# Designing an antibody against a DUF5666 protein

The target is a DUF5666 domain-containing protein from Planctomycetia, or possibly one domain of it.

Target sequence: MSTSPTQTAEGKHEGKVVGMSGDKLTTTCSNGKEHCHTVAQDAKVTCDGKASKAADLKAGTTVRVTTHKDDKSVATAIDSGKQIPAASHKA

Starting antibody Fv, numbered sequentially along each chain: VH: EVQLVESGGGLVQPGRSLRLSCAASGFDVELSRMHWVRQAPGKGLEWVSGINSDDDSTDYADSVKGRFTISRDNAKNSLYLQMNSLRAEDTALYYCAKPLIYDSKYRIGRFYWGQGTLVTVSS VL: DIQMTQSPSSLSASVGDRVTITCRASQSISKYLNWFQHKPGKAPKLLIYGASNLQSGVPSRFSGSGSGTDFTLTISSLQPEDFATYYCQQSLDLTPFTFGQGTKLEIK

Here is the predicted structure of the unmutated complex.
């Protein structure tokens, strides 16, 4: 039996980039709380739907972070650009 | 940089209680699967307890079930192990541990440990 | 629960020797097997993940192989600093983790 439960329907967290240090992404949610995610080796990073690099994310950029279904401390996707919905969700 | 620092170990008599703490930095305890692992003198590593990030569900080794409680305080970014009704066989070096599922192919690709905190249960 | 059995329980070897440690799982765990090195007074150190992938900073004399139920850790040319206890650990189940009982490697 699999020990990996299905990720929730969202599985995504919106926030503003504070910074990147190595493979660590720090974001701030609308409530001011900071979250730190390790960007997975095979994470998909996009800007306006086009491939991008996590190292190119600038502080203040609004991102949607998708986390691993078995480890929420790991980012498997980071999406930025004007198409990111402004949803109020807590991590 | 990820750091895990355990504290709260000491010498206690059988039947007493201790609470171990693990202060974390460099990651969010709230988002993480966290574990306690112990090593008794002359013995191997033994998983003691774990807490899931998804639903805060907990699990325990049979040897500690009903006596130990794992918990976390997300505001302090800390993990705890409440140990009640301590027995001599609970004497061990207790580690706080965080596995990291870094690669979807191989699951765990990193594993962070603290330095350990010693618990001695003796008359 | 998945049980992990290591062999041997202990061994003595000389610097320069090739050392092999085996680990058997009670059921198939695919490639979800880690190897740890544990020295007295130190935290355990991850050497190999996913059965055969060398962790960053670990010397290339360490290697892992296997899939399913049978796994091997090899040290191709033993060094004095390799004195330690070695553990296999299955990661198919994320709770609980299951460790082998350990292999104590004594140098010289």
């Amino acid at each position: 039996m699999s020990t990996s439960p299905t990720q929730t329907a969202e599985g995504k967290h919106e926030g503003k980039v504070v910074g990147m240090s190595g493979d660590k992404l720090t974001t701030t949610c609308s409530n001011g709380k900071e979250h730190c995610h390790t960007v997975a080796q095979d994470a998909k990073v996009t800007c306006d739907g086009k491939a991008s690099k996590a190292a190119d994310l600038k502080a203040g950029t609004t991102v949607r972070v998708t986390t691993h279904k078995d480890d929420k401390s790991v980012a498997t996707a980071i999406d930025s650009g004007k198409q990111i919905p402004a949803a109020s969700h807590k991590a | 940089e990820v750091q895990l620092v355990e504290s709260g170990g000491g010498l206690v008599q059988p039947g007493r209680s201790l609470r171990l703490s693990c202060a974390a930095s460099g990651f969010d305890v709230e988002l993480s699967r966290m574990h306690w692992v112990r090593q008794a003198p002359g013995k191997g590593l033994e998983w003691v307890s774990g807490i899931n990030s998804d639903d805060d569900s907990t699990d325990y080794a049979d040897s500690v079930k009903g006596r130990f409680t794992i918990s976390r305080d997300n505001a302090k970014n800390s993990l705890y192990l409440q140990m009640n009704s301590l027995r001599a066989e609970d004497t061990a070096l207790y580690y706080c541990a965080k596995p990291l599922i870094y690669d979807s192919k191989y699951r765990i690709g990193r594993f962070y440990w603290g330095q350990g905190t010693l618990v001695t249960v003796s008359s | 629960d998945i049980q992990m059995t290591q062999s041997p329980s202990s061994l003595s070897a000389s610097v320069g020797d090739r050392v092999t440690i085996t680990c058997r799982a009670s059921q198939s765990i695919s490639k979800y097997l880690n190897w740890f090195q544990h020295k007295p007074g130190k935290a355990p150190k991850l050497l190999i993940y996913g059965a055969s992938n060398l962790q960053s900073g670990v010397p290339s004399r360490f290697s892992g192989s296997g899939s399913g139920t049978d796994f091997t850790l090899t040290i191709s040319s033993l060094q004095p600093e390799d004195f330690a206890t070695y553990y296999c650990q299955q990661s198919l189940d994320l709770t609980p983790f299951t460790f082998g009982q350990g292999t104590k490697l004594e140098i010289k």

Nothing here is measured: the structures are computed, and each effect on binding reflects how a structure prediction model rates the interface.

## The heavy-chain loops

What happens when VH takes D to T at position 54, P to Q at position 99 and S to R at position 104? Predicted affinity increases, and this mutant becomes the parent sequence. VH S104 hydrogen-bonded to target D42, whereas the longer, positive arginine forms a salt bridge with it and reaches K44 and T76. VH T54 trades a salt bridge to target K72 for a backbone hydrogen bond, and VH Q99, like the proline, only grazes target D71. VH R33 and S53 settle against D71 as VH K98 loses its salt bridge there. Arginine suits the acidic D42, but the three mutations share the credit.

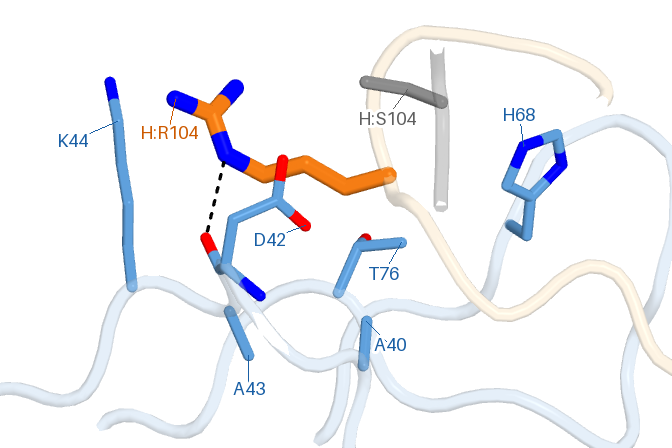
VH S to R at position 104 near target D42, K44 and T76, with the old side chain gray, the new one orange and target residues blue. Dashes in these pictures mark polar contacts in a single prediction; the discussion ignores those that don't recur across predictions.

How about VH S to E at position 53 with R to K at position 107? Predicted affinity is much lower, and the model cannot place the antibody reliably. In the parent, VH S53 rests against target D71 and hydrogen-bonds to the K72 backbone, while VH R107 sits near the like-charged target K69. Lysine keeps that charge, so the likelier culprit is a larger, negative glutamate beside D71.

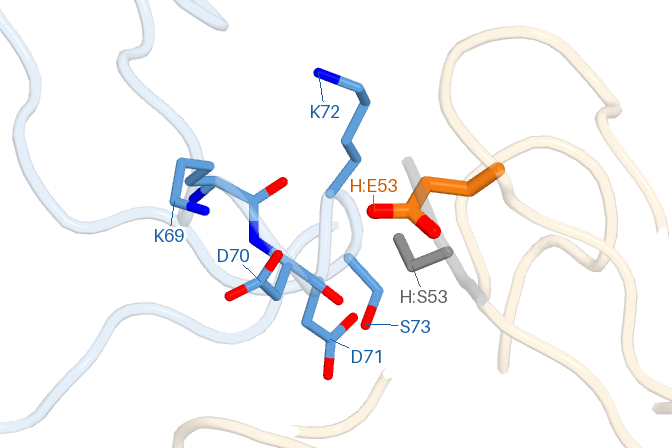
VH S to E at position 53, with the target loop from K69 to S73.

And VH S to R at position 53, paired with K to Y at position 98? This mutant also comes out far behind in the prediction, with no dependable pose. It replaces both the serine's contacts and the side chain through which VH K98 hydrogen-bonds to target S73. With either charge faring badly at VH 53, space may be the constraint, although the bulky tyrosine could also be responsible.

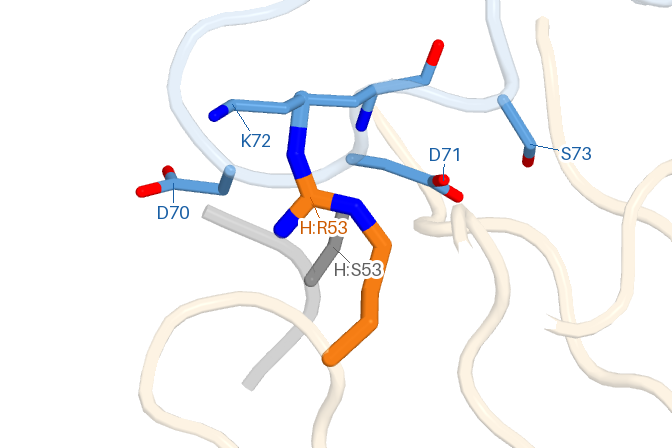
VH S to R at position 53, beside target D70 through S73.

What comes of VH K to Q at position 98 and Y to L at position 102? Predicted affinity is higher, and both mutations join the parent sequence. VH Q98 merely brushes target S73. VH L102 keeps the backbone hydrogen bond with target Q41 but gives up the tyrosine's bond to D23 and its packing against T38 and Q41. VH T54 and R104 lose some contacts too, so the contacts do not explain the gain.

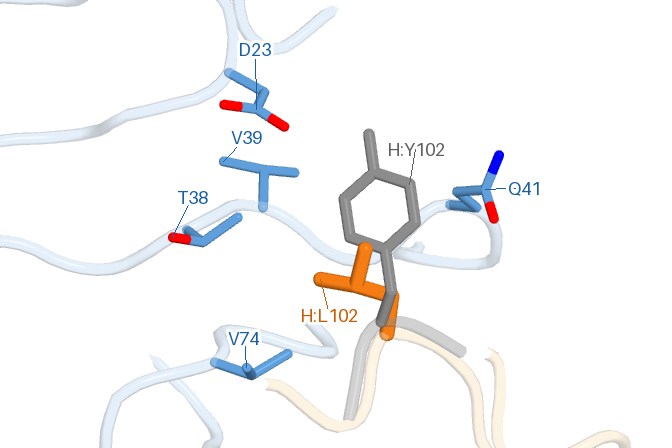
VH Y to L at position 102, among target D23, T38, Q41 and V74.

## The light chain and the surroundings of CDR-H3

Does VL L to I at position 94 matter? Predicted affinity decreases, so leucine stays. Both isomers pack against target D70. Isoleucine branches closer to the backbone and may fit less comfortably, but the contacts show no difference.

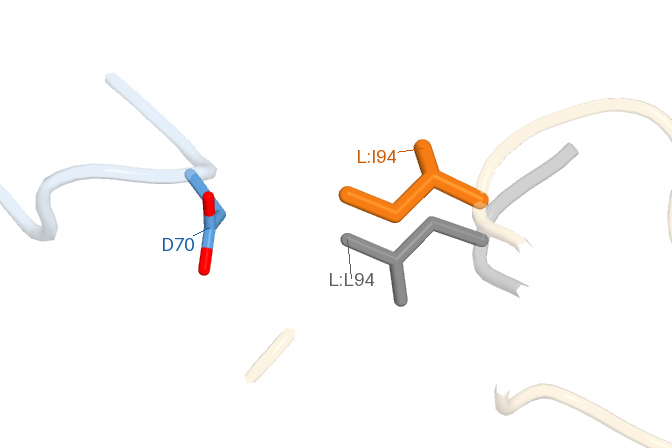
VL L to I at position 94, next to target D70.

What about VH E to A at position 30 with L to F at position 102? The mutant is inferior by the score and is set aside. Alanine cannot make the salt bridge from VH E30 to target K33. VH F102 packs against target Q41 but lacks the backbone hydrogen bond that leucine had. Either loss could account for the drop.

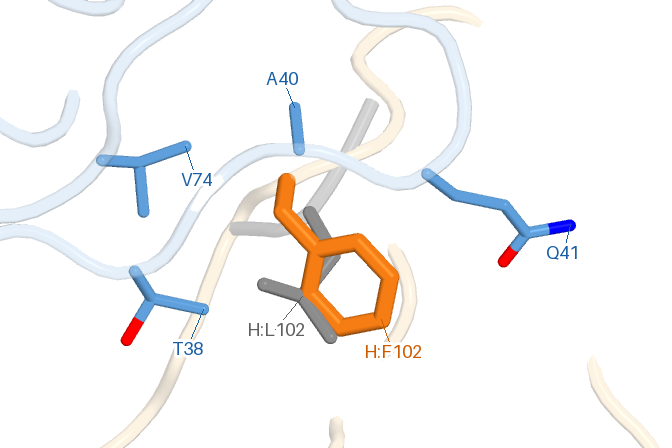
VH L to F at position 102, near target T38, A40, Q41 and V74.

How does VL Y to T at position 49 fare? It comes out ahead in the prediction and is carried forward. This framework tyrosine only skimmed target Q41, and threonine makes no lasting contact. No new interaction explains the gain, though a smaller side chain might leave CDR-H3 more room.

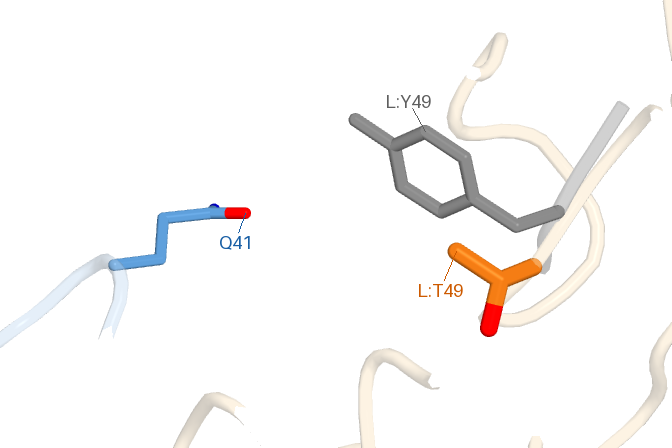
VL Y to T at position 49, with target Q41.

What does VH R to T at position 107 do? Predicted affinity increases, giving a new parent sequence. The arginine formed a salt bridge with target D70 in the starting design, but in the parent it simply lies near the positive K69. Threonine stays clear of the target, while VH Y106 now packs against target H68 and hydrogen-bonds to D70, and VH R104 bonds to the T76 backbone. Relieving charge repulsion plausibly lets the loop settle.

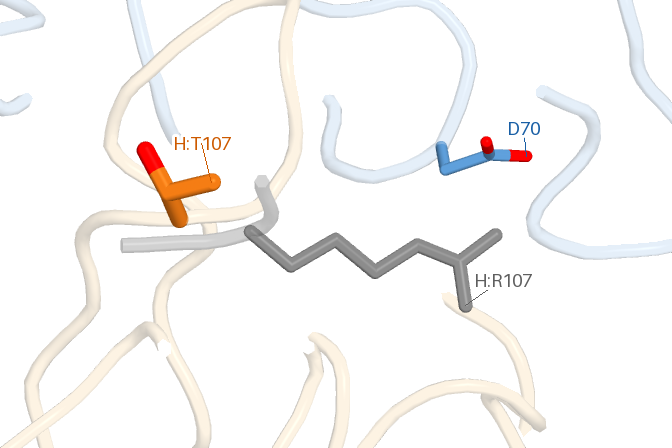
VH R to T at position 107, with target D70.

Does VL Y to R at position 32 change anything? Predicted affinity is about the same, and the parent is kept. Neither side chain touches the target consistently, so the added charge appears to have no partner.

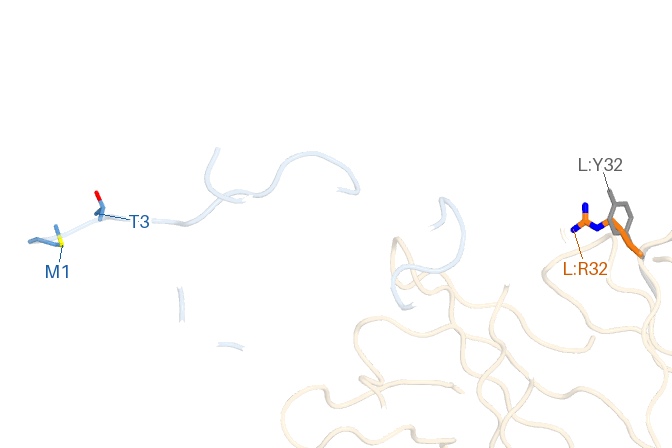
VL Y to R at position 32, with target M1 and T3.

## CDR-H3 and the loops around it

What follows from VH I to Y at position 101? Predicted affinity decreases sharply. VH I101 packs against target H68, D70 and D71, with a backbone hydrogen bond to D71, whereas tyrosine only grazes H68 and V74. VH R33 also loses its packing on D71, and VH L102 loses the packing it has by now gained on target T38 and V74. The ring is probably too large for this spot and dislodges its neighbors.

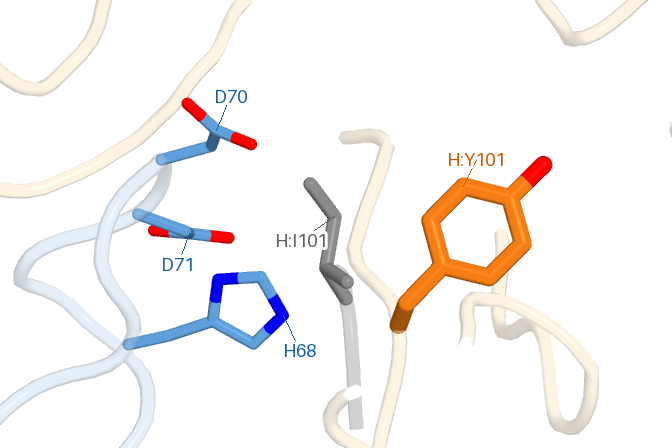
VH I to Y at position 101, beside target H68, D70 and D71.

What if VH S to E at position 53 is combined with VH L to W at position 100 and VL L to Y at position 94? The mutant is far inferior by the score, and its binding mode is uncertain. In the parent, VH L100 lies against target T38 and V74, VL L94 against D70, and VH S53 against D71. All three replacements are larger, so crowding is plausible, but none can be singled out.

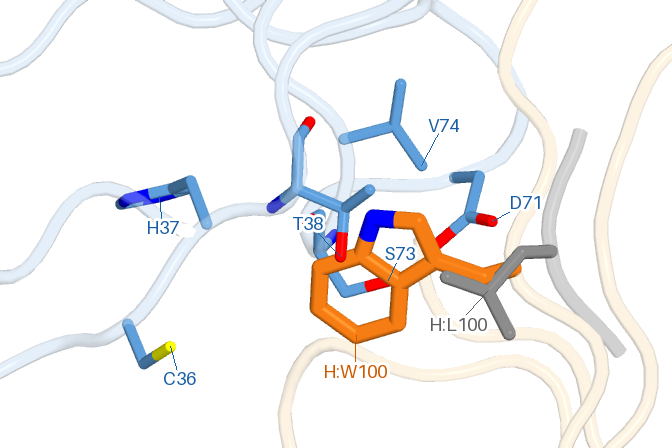
VH L to W at position 100, overlaid on the parent's pose near target T38, S73 and V74.

Does VH G to E at position 26 make a difference? Predicted affinity is essentially unchanged, so glycine remains. It lightly touches target K24 and C36, and glutamate only brushes K24. Opposite charges are nearby, but no salt bridge forms.

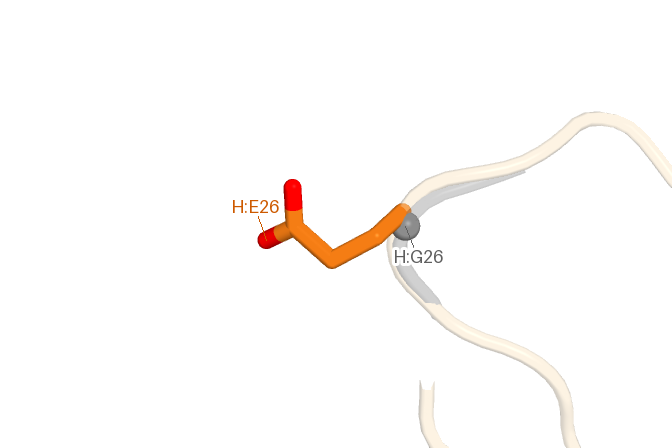
VH G to E at position 26, with no target residue close enough to draw.

How do VH L to Y at position 102 and VL Y to D at position 32 fare together? Predicted affinity is much lower. VH L102 packed against target T38 and V74 and shared a backbone hydrogen bond with Q41, but the tyrosine makes no steady contact. VH D103 and R104 lose backbone bonds to target H68 and D42, and VL 32 remains off the target. Tyrosine did engage at VH 102 in the starting design, so either the intervening mutations have changed what fits or the aspartate disturbs the loop indirectly.

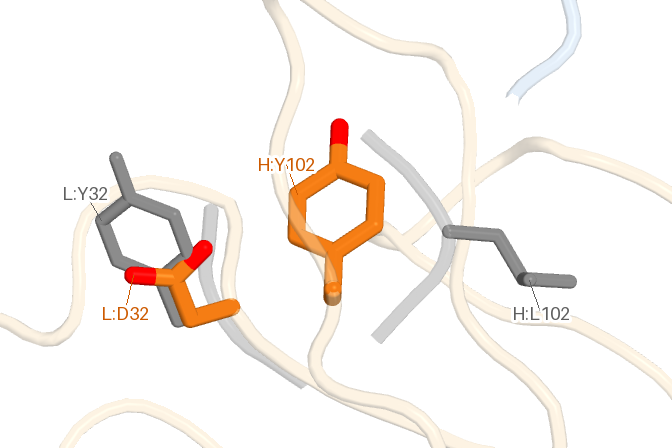
VH L to Y at position 102 and VL Y to D at position 32, with the parent overlaid on the mutant's pose.

What about VH S to H at position 32, alongside VL L to I at position 92 and L to N at position 94? The mutant falls far behind in the prediction, with no reliable placement. In the parent, VH S32 skims target D71 and S73, VL L92 is off the target, and VL L94 packs against D70. Histidine may crowd the target loop, and polar asparagine may pack less well than leucine, but their effects cannot be separated.

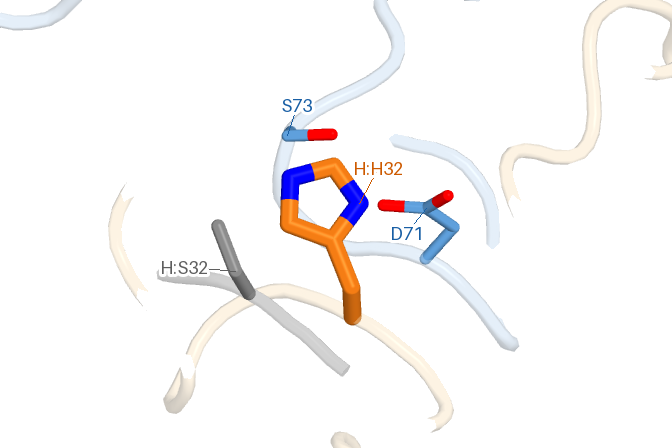
VH S to H at position 32, near target D71 and S73.

What happens with VH L to H at position 102 and Y to T at position 106? Predicted affinity drops steeply. Histidine keeps none of leucine's contacts with target T38, V74 and Q41. VH T106 lies against target A40, giving up the tyrosine's hold on H68 and D70, and VH D103 and R104 again lose backbone bonds. CDR-H3 seems to shift as a whole, which either mutation could cause.

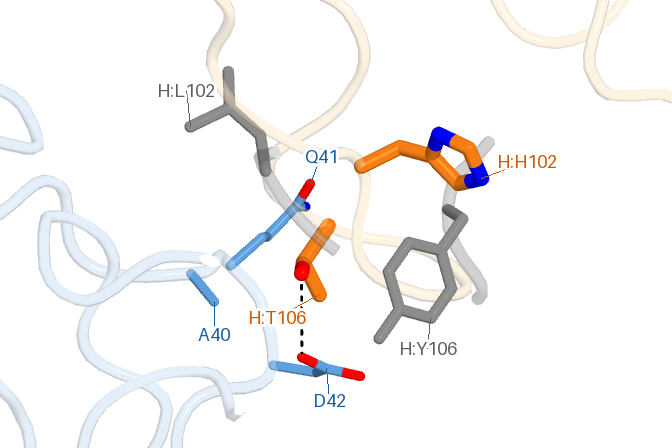
VH L to H at position 102 and Y to T at position 106, with the parent overlaid on the mutant's pose near target A40, Q41 and D42.

## What this target wants

The best design is the parent sequence that emerged from VH R to T at position 107. It carries VH T54, Q98, Q99, L102, R104 and T107, plus VL T49. Its predicted affinity is much higher than the starting design's, and its interface is modelled with confidence.

Its sequence: VH: EVQLVESGGGLVQPGRSLRLSCAASGFDVELSRMHWVRQAPGKGLEWVSGINSTDDSTDYADSVKGRFTISRDNAKNSLYLQMNSLRAEDTALYYCAQQLILDRKYTIGRFYWGQGTLVTVSS VL: DIQMTQSPSSLSASVGDRVTITCRASQSISKYLNWFQHKPGKAPKLLITGASNLQSGVPSRFSGSGSGTDFTLTISSLQPEDFATYYCQQSLDLTPFTFGQGTKLEIK

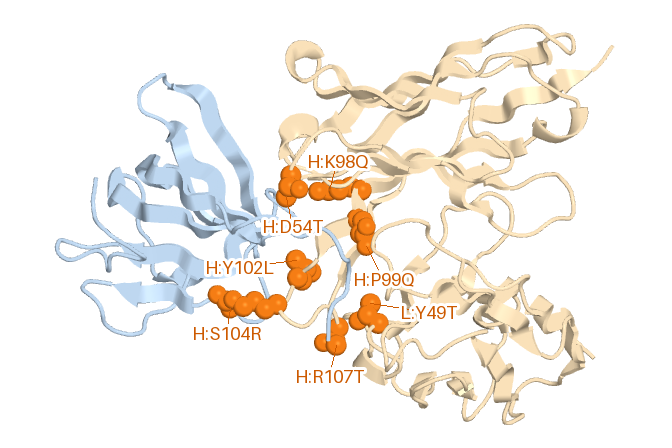
The whole complex, with the target pale blue, the antibody pale orange and side chains that differ from the start as orange spheres.

The predictions favor a close fit around target H68 through S73. Isoleucine at VH 101 has the clearest support, backed by leucine at VL 94 and a tyrosine at VH 106 that both packs and hydrogen-bonds. VH L31, R33, S53 and T54 complete the grip, and position 53 seems best kept small. On the neighboring strands, leucines at VH 100 and 102 cover target T38 and V74.

The modelled interface also pairs opposite charges: VH R104 with target D42, VH R110 with D23 and VH E30 with K33. At VH 107, near target K69, the predictions prefer a small neutral residue, and they likewise prefer threonine to tyrosine at VL 49. Adding charge at VH 26 or a positive charge at VL 32 brings no predicted benefit.

The main thing to avoid is extra bulk in the center. Tyrosine at VH 101 is strongly disfavored on its own, and mutants that enlarge VH 53 or 100, or replace L102 with a ring, all fall behind, though always in company with other mutations.